# Variants of a minibinder against a GNAT acetyltransferase

The target was an acetyltransferase (GNAT) domain-containing protein from Bacillaceae.

Target sequence: MKTTTEVNFTKVTEQQQGAAKDIILEGFKEYFGFIDHTMNPDLNNIYRHYNMNGNAFYVGEIEDWIICTGAITKESESTARIERMSVKKEYRRQGIAQKMLFHLEKQAGKMGYSKIVMETNKEWPSAINLYNTNGYTPFKRDSQRIHMLKEL

Starting binder sequence: GPITAGKRKFADMLRRDTRDALEEDPGSEDLRALYDLLERTLAESSAALMAQLGQFLHTPDLMRFMSSLRVF

Computed backbone of the complex, before any changes:
Amino acid sequence: MKTTTEVNFTKVTEQQQGAAKDIILEGFKEYFGFIDHTMNPDLNNIYRHYNMNGNAFYVGEIEDWIICTGAITKESESTARIERMSVKKEYRRQGIAQKMLFHLEKQAGKMGYSKIVMETNKEWPSAINLYNTNGYTPFKRDSQRIHMLKEL
Amino acid sequence: GPITAGKRKFADMLRRDTRDALEEDPGSEDLRALYDLLERTLAESSAALMAQLGQFLHTPDLMRFMSSLRVF
Repeated sequence: MKTTTEVNFTKVTEQQQGAAKDIILEGFKEYFGFIDHTMNPDLNNIYRHYNMNGNAFYVGEIEDWIICTGAITKESESTARIERMSVKKEYRRQGIAQKMLFHLEKQAGKMGYSKIVMETNKEWPSAINLYNTNGYTPFKRDSQRIHMLKEL
Repeated sequence: GPITAGKRKFADMLRRDTRDALEEDPGSEDLRALYDLLERTLAESSAALMAQLGQFLHTPDLMRFMSSLRVF
């Protein structure tokens, strides 16, 4: 298996948005057992949605294969939101999500943000662990989600 | 016919998210209508009502809400 040091992180191209959507929807299908193309409107045009000012969508590639995703959206002038984190099933548990998270943090800093927020489901301990071990702390809980932040 | 377990799980999660959003915007007619549809879908276990969700979510305010949920 190739190491995570060979993953190349780049902004999604219009040509890549279909493959990126498929990775995210594969995760949806694993969790829910079905796919619906109407219930995630940002995925209907990733390139357009995340090409707006203050937003960015990144893919991770190994030898031209897209294997992971991660996105930044503008929450405020100083705060970015991380969303749409996903890793293809066969590439999980190899530190790739952490490398994508690092990449997004670096890019958010370059874009002028000083703080990152995100949310994850209370029932997903591996996602919670990823963020906890990378310096994110809870600041708000609602009925099913934990909202976390990190100062850059 | 009845909704599948996966669709029930999704509808239940969305119902909880919608309830949280209504607590912060109790006057939203679109969020209330969405919540009511989700309640009926789950209570009746109705695949027909579940299919209605997709059509209902195309309104501009609900599309903005759905984008804000950071759904997987």

All structures, and the binding outcomes drawn from their interfaces, were computed rather than measured.

## Tyrosine in place of Arg16

Arg16, in the binder's first helix, lay against target Gln144. Tyrosine here was predicted to weaken the interaction. The variant could not be placed reliably on the target, so no contacts explained the loss. Arg16 was kept.

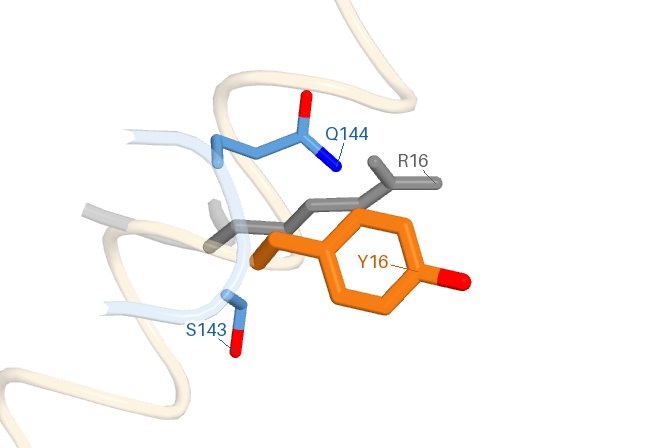
Tyrosine (orange) in place of binder Arg16 (gray), with target Ser143 and Gln144 in blue. In every panel, a dashed line is a polar contact in that particular model; the discussion ignores those that don't recur across predictions.

## Lysine in place of Arg70

Arg70, in the binder's C-terminal tail, formed salt bridges with target Glu75 and Glu83 and touched Arg81 and Glu119. The lysine variant's predicted affinity was about the same. Lysine still paired with target Glu83 and also met Asp42 and Arg84, which may have offset the lost contacts. Arg70 was retained.

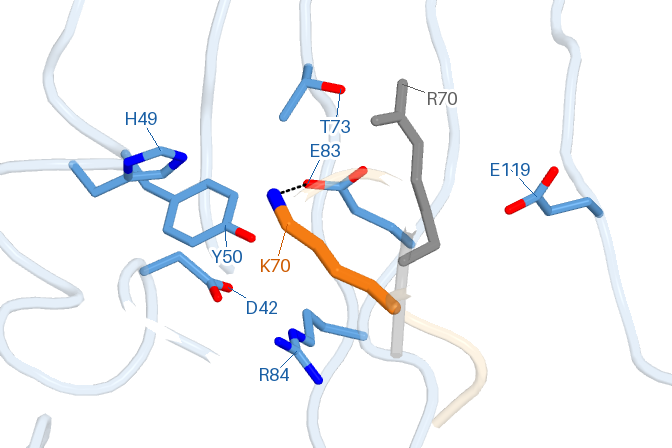
Lysine in place of binder Arg70, with target Asp42, Glu83, Arg84 and Glu119.

## Tryptophan in place of Phe72

The binder's last residue, Phe72, touched target Phe32 and Trp124, and its backbone hydrogen-bonded to Arg84. Tryptophan was expected to leave the design better able to bind. The binder shifted, and the new ring sat among target Met85, Val87, Ala97, Ala127, Leu130 and Tyr131. Reaching this largely hydrophobic pocket probably accounted for the gain, and the replacement was carried forward.

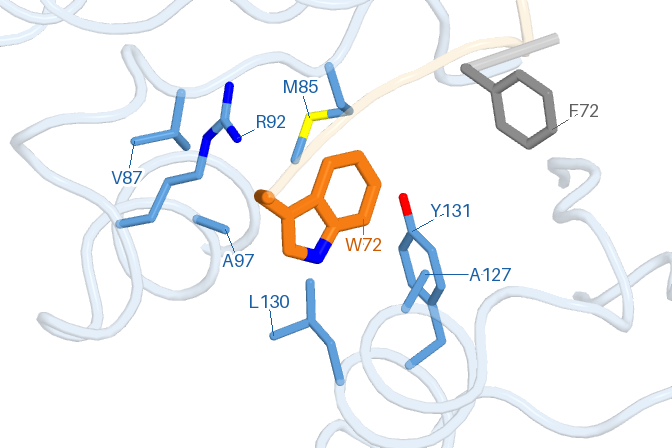
Tryptophan in place of binder Phe72, with the earlier binder overlaid on the new pose, among target Met85, Val87, Ala97 and Tyr131.

## Lysine in place of Glu24

Binder Glu24, in the first helix, formed a salt bridge with target Lys140 and lay near Asp142. Against the best design so far, lysine was predicted to make a far poorer binder. It set a positive charge beside target Lys140, probably turning attraction into repulsion. Glu24 stayed.

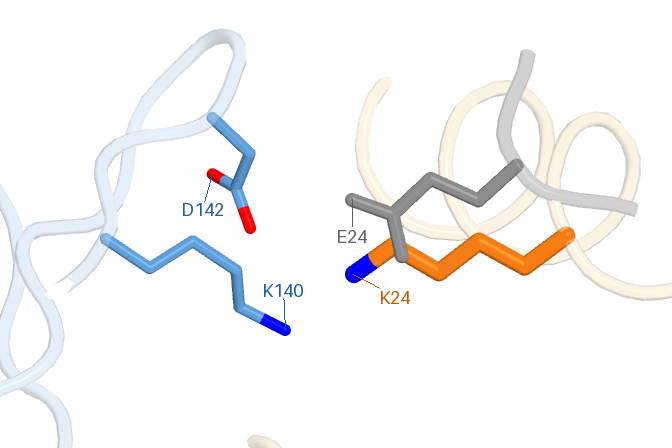
Lysine in place of binder Glu24, with target Lys140 and Asp142.

## Tyrosine in place of Phe10

Phe10, in the binder's first helix, nestled among target Phe28, Phe32, Phe34 and Met39. With tyrosine, computed affinity decreased relative to the best design so far. The ring lost target Phe28 but kept its other neighbours, suggesting that a polar hydroxyl fitted this nonpolar patch poorly. The replacement was dropped.

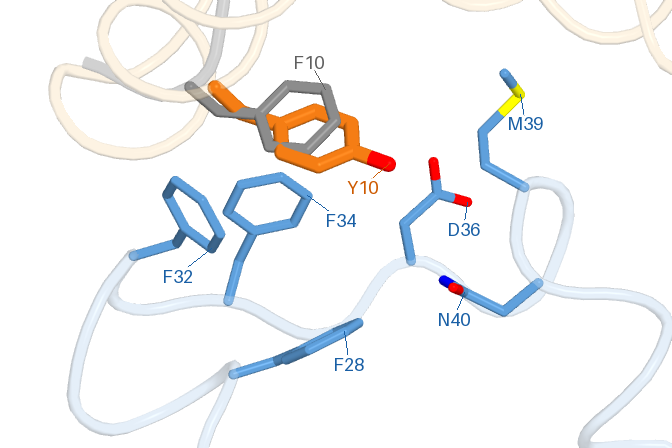
Tyrosine in place of binder Phe10, with target Phe28, Phe32, Phe34 and Met39.

## Phenylalanine in place of both Leu62 and Val71

Leu62, in the binder's fourth helix, had no consistent partner. Binder Val71, in the tail, touched target Gly27 and shared a backbone hydrogen bond with Val87. Together, the replacements were predicted to strengthen the interaction.

Binder Phe62 only grazed target Met39, whereas binder Phe71 added target Phe28 and Tyr31 to its neighbours and gained a backbone bond to Met85. This aromatic packing was the likelier source of the gain, although neither replacement was tested alone. Both were carried forward.

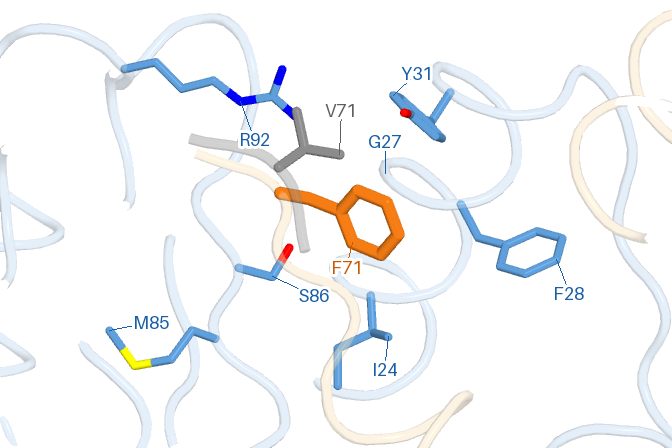
Phenylalanine in place of binder Val71, with target Gly27, Phe28, Tyr31 and Met85.

## Glutamate in place of Met63

Met63, in the binder's fourth helix, rested on target Pro41. The glutamate variant's predicted affinity decreased sharply. Glutamate still reached the proline, but the binder moved, and its Arg64 lost a salt bridge to target Glu119. A charge was probably costly against the nonpolar proline ring. Met63 was kept.

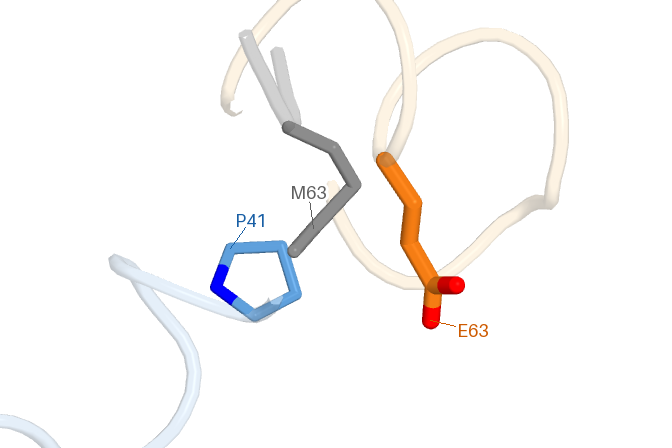
Glutamate in place of binder Met63, with the earlier binder overlaid on the new pose, beside target Pro41.

## Phenylalanine in place of Lys7

Lys7, in the binder's first helix, lay along target Phe34. Phenylalanine was expected to leave the design much less able to bind. Although pairing aromatic rings might have seemed favorable, no dependable arrangement of the complex emerged, and the cause remained unclear. Lys7 stayed.

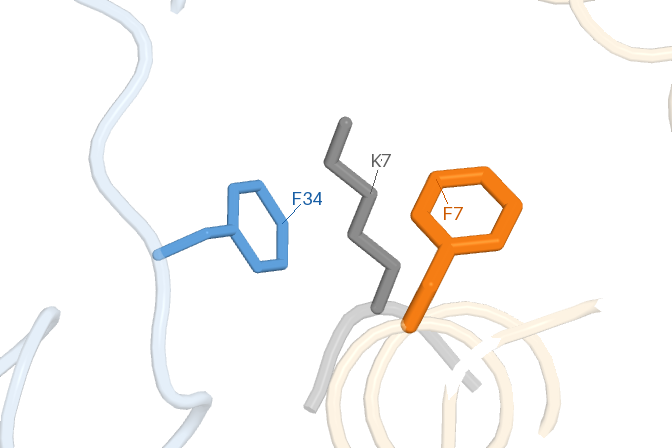
Phenylalanine in place of binder Lys7, with target Phe34.

## Aspartate in place of Ser68

Ser68, in the binder's fourth helix, hydrogen-bonded to target Arg145. Against the best design so far, aspartate was predicted to give a far poorer binder. Its carboxylate sat near target Glu83 and Glu119, and neighbouring binder Ser67 lost its hold on target Glu83 and Arg84. Repulsion from this acidic patch was the likely cause, and Ser68 was retained.

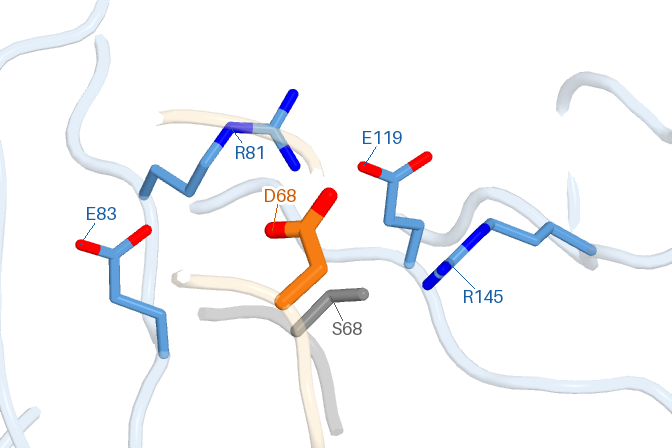
Aspartate in place of binder Ser68, with target Glu83, Glu119 and Arg145.

## Arginine in place of Phe65 and serine in place of Arg70

Binder Phe65, in the fourth helix, just brushed target Arg145. Binder Arg70 by now touched target Met118 and hydrogen-bonded to Tyr131 and the Glu119 backbone. After both replacements, computed affinity was roughly maintained relative to the best design so far.

Binder Arg65 formed a salt bridge with target Asp142 and a backbone hydrogen bond to Arg145, but lay near that residue's like charge. Binder Ser70 touched target Met85. Gains and losses may have cancelled, and neither replacement was kept.

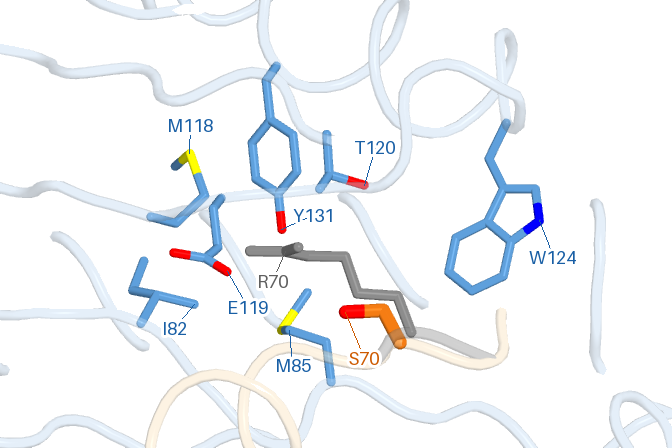
Serine in place of binder Arg70, with target Met85, Met118, Glu119 and Tyr131.

## Leucine in place of Trp72

Binder Trp72 occupied the pocket of target Met85, Val87, Ala97, Ala127, Leu130 and Tyr131. Leucine was predicted to strengthen the interaction. It touched target Met85, Ser86, Ala97 and Ala127 without reaching the rest, which suggested that hydrophobic fit mattered more here than bulk. Leu72 was carried forward.

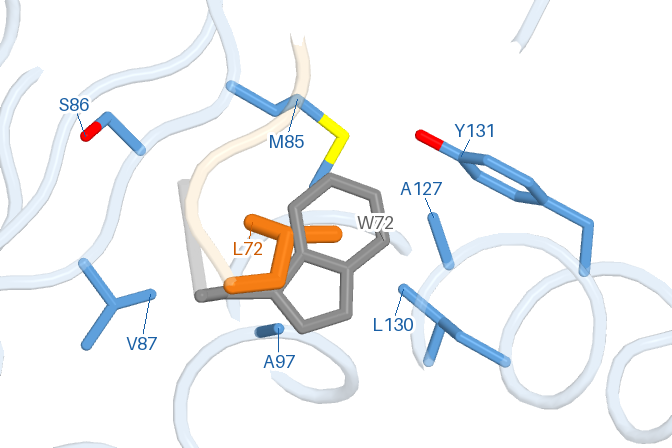
Leucine in place of binder Trp72, with target Met85, Ser86, Ala97 and Ala127.

## Tyrosine in place of Phe71 and proline in place of Leu72

Binder Phe71 met target Gly27, Phe28 and Tyr31 and made backbone bonds with Met85 and Val87, while binder Leu72 sat in the hydrophobic pocket. This variant's predicted affinity fell steeply. Both residues left their sites, the tyrosine for target Ser86 and Arg92 and the proline for target Trp124, and the backbone bonds disappeared. The added hydroxyl, the constrained proline backbone or both may have dislodged the tail. Neither replacement was adopted.

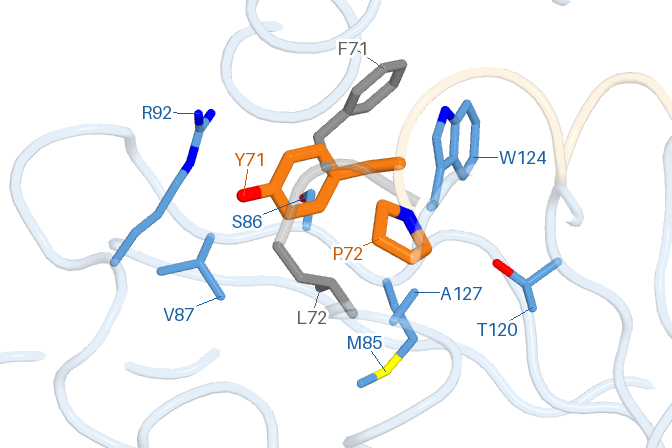
Tyrosine and proline in place of binder Phe71 and Leu72, with target Met85, Ser86, Arg92 and Trp124.

## Phenylalanine in place of Met50

Met50, in the binder's third helix, made only glancing contact with target Phe34. Phenylalanine was expected to leave the design better able to bind. Its ring settled against target Phe34, probably extending the binder's cover of the aromatic patch. The replacement was carried forward.

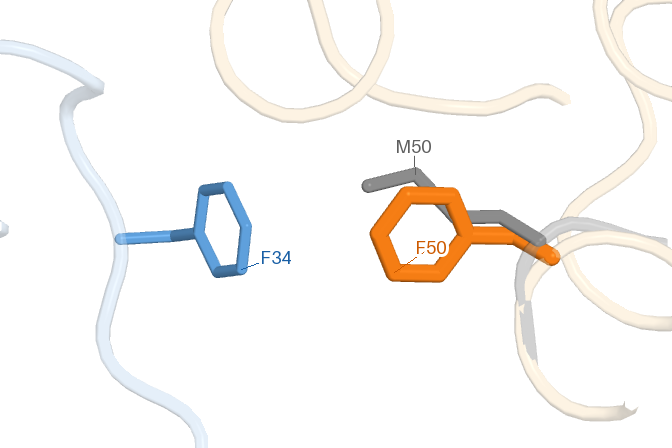
Phenylalanine in place of binder Met50, with target Phe34.

## Lysine in place of Met13

Met13, in the binder's first helix, lay against target Tyr31 and Phe32. Against the best design so far, lysine was predicted to make a far poorer binder. The complex was too uncertain to show new contacts, but burying a charge beside those rings was a plausible penalty. Met13 stayed.

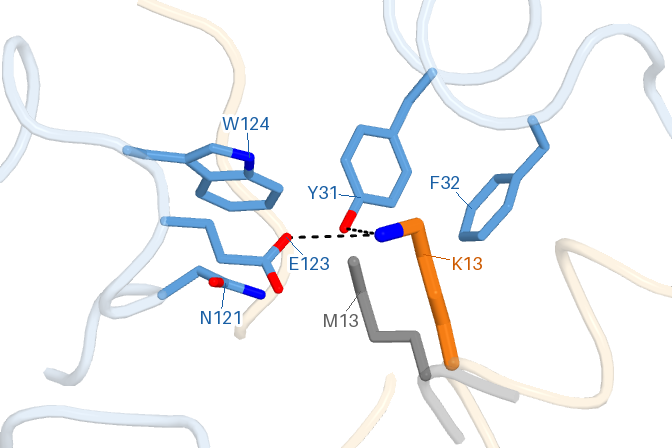
Lysine in place of binder Met13, with target Tyr31, Phe32 and Trp124.

## Tyrosine in place of Lys9 and valine in place of Leu72

Binder Lys9, in the first helix, lay across target Tyr31 and Phe32 and hydrogen-bonded to the Tyr31 backbone. Binder Leu72 touched target Met85, Ser86 and Ala97. After both replacements, computed affinity decreased relative to the best design so far.

The tyrosine gave up target Tyr31 and hydrogen-bonded to Glu123 and Trp124, while the valine remained in the pocket. Losing target Tyr31 or shortening the pocket residue could have been responsible, but the effects were not separated. Both replacements were dropped.

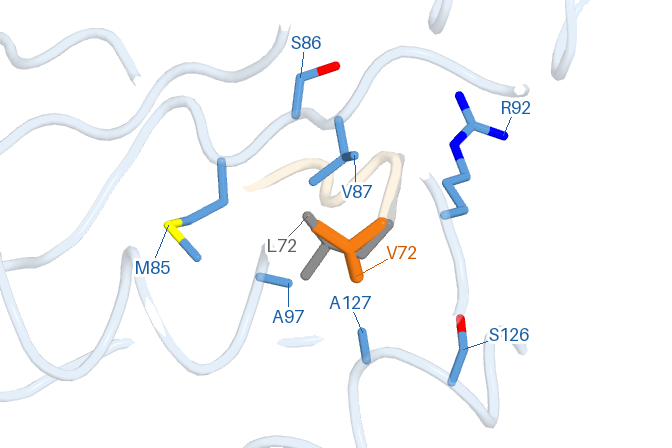
Valine in place of binder Leu72, with target Met85, Val87, Ala97 and Ala127.

## Phenylalanine in place of Arg64

Arg64, in the binder's fourth helix, formed a salt bridge with target Glu75 and touched Arg81 and Glu119. Phenylalanine was predicted to weaken the interaction greatly. The ring kept target Arg81 and Glu119 as neighbours but could not pair with Glu75, so the positive charge was probably what mattered. Arg64 was kept.

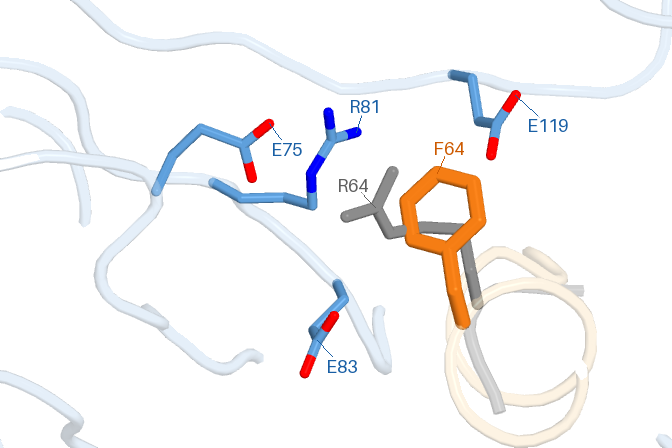
Phenylalanine in place of binder Arg64, with target Glu75, Arg81 and Glu119.

## The best design overall

The best design carried phenylalanine in place of Met50, Leu62 and Val71, and leucine in place of Phe72. It was predicted to bind far better than the starting binder, and its interface was modelled with confidence.

Final binder sequence: GPITAGKRKFADMLRRDTRDALEEDPGSEDLRALYDLLERTLAESSAALFAQLGQFLHTPDFMRFMSSLRFL

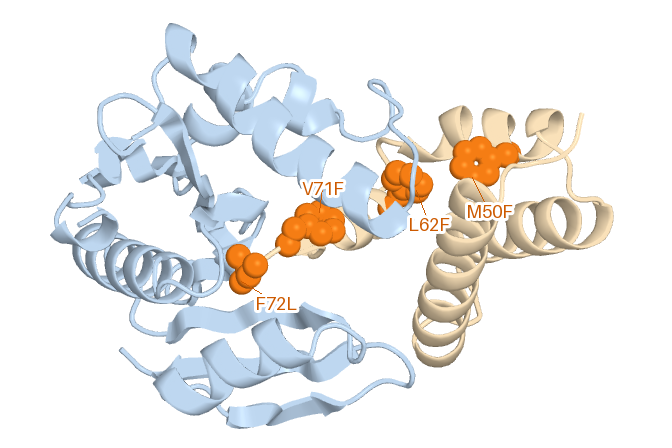
The final complex, with the target pale blue, the binder pale orange and side chains that differ from the start as orange spheres.

## What the predictions favored

The predictions favored nonpolar cover for target Phe28, Tyr31, Phe32, Phe34 and Met39, supplied by binder Phe10, Met13, Phe50 and Phe71 and flanked by Lys7 and Lys9. The binder's tail did best with backbone bonds from position 71 to target Met85 and Val87, and with leucine at position 72 in the hydrophobic pocket. Polar sites called for complementary binder residues: an acid at 24 for target Lys140, a base at 64 for target Glu75, and neutral serine at 68 near target Glu83 and Glu119. Binder position 70 tolerated the changes tried.

The predictions argued against charges at binder positions 13 and 63, like charges facing the target at 24 and 68, and a ring hydroxyl at 10. Tyrosine at 71 combined with proline at 72 also fared poorly. Added aromatic rings were no general remedy, as predicted binding fell when they displaced the binder's positively charged Lys7, Arg16 or Arg64.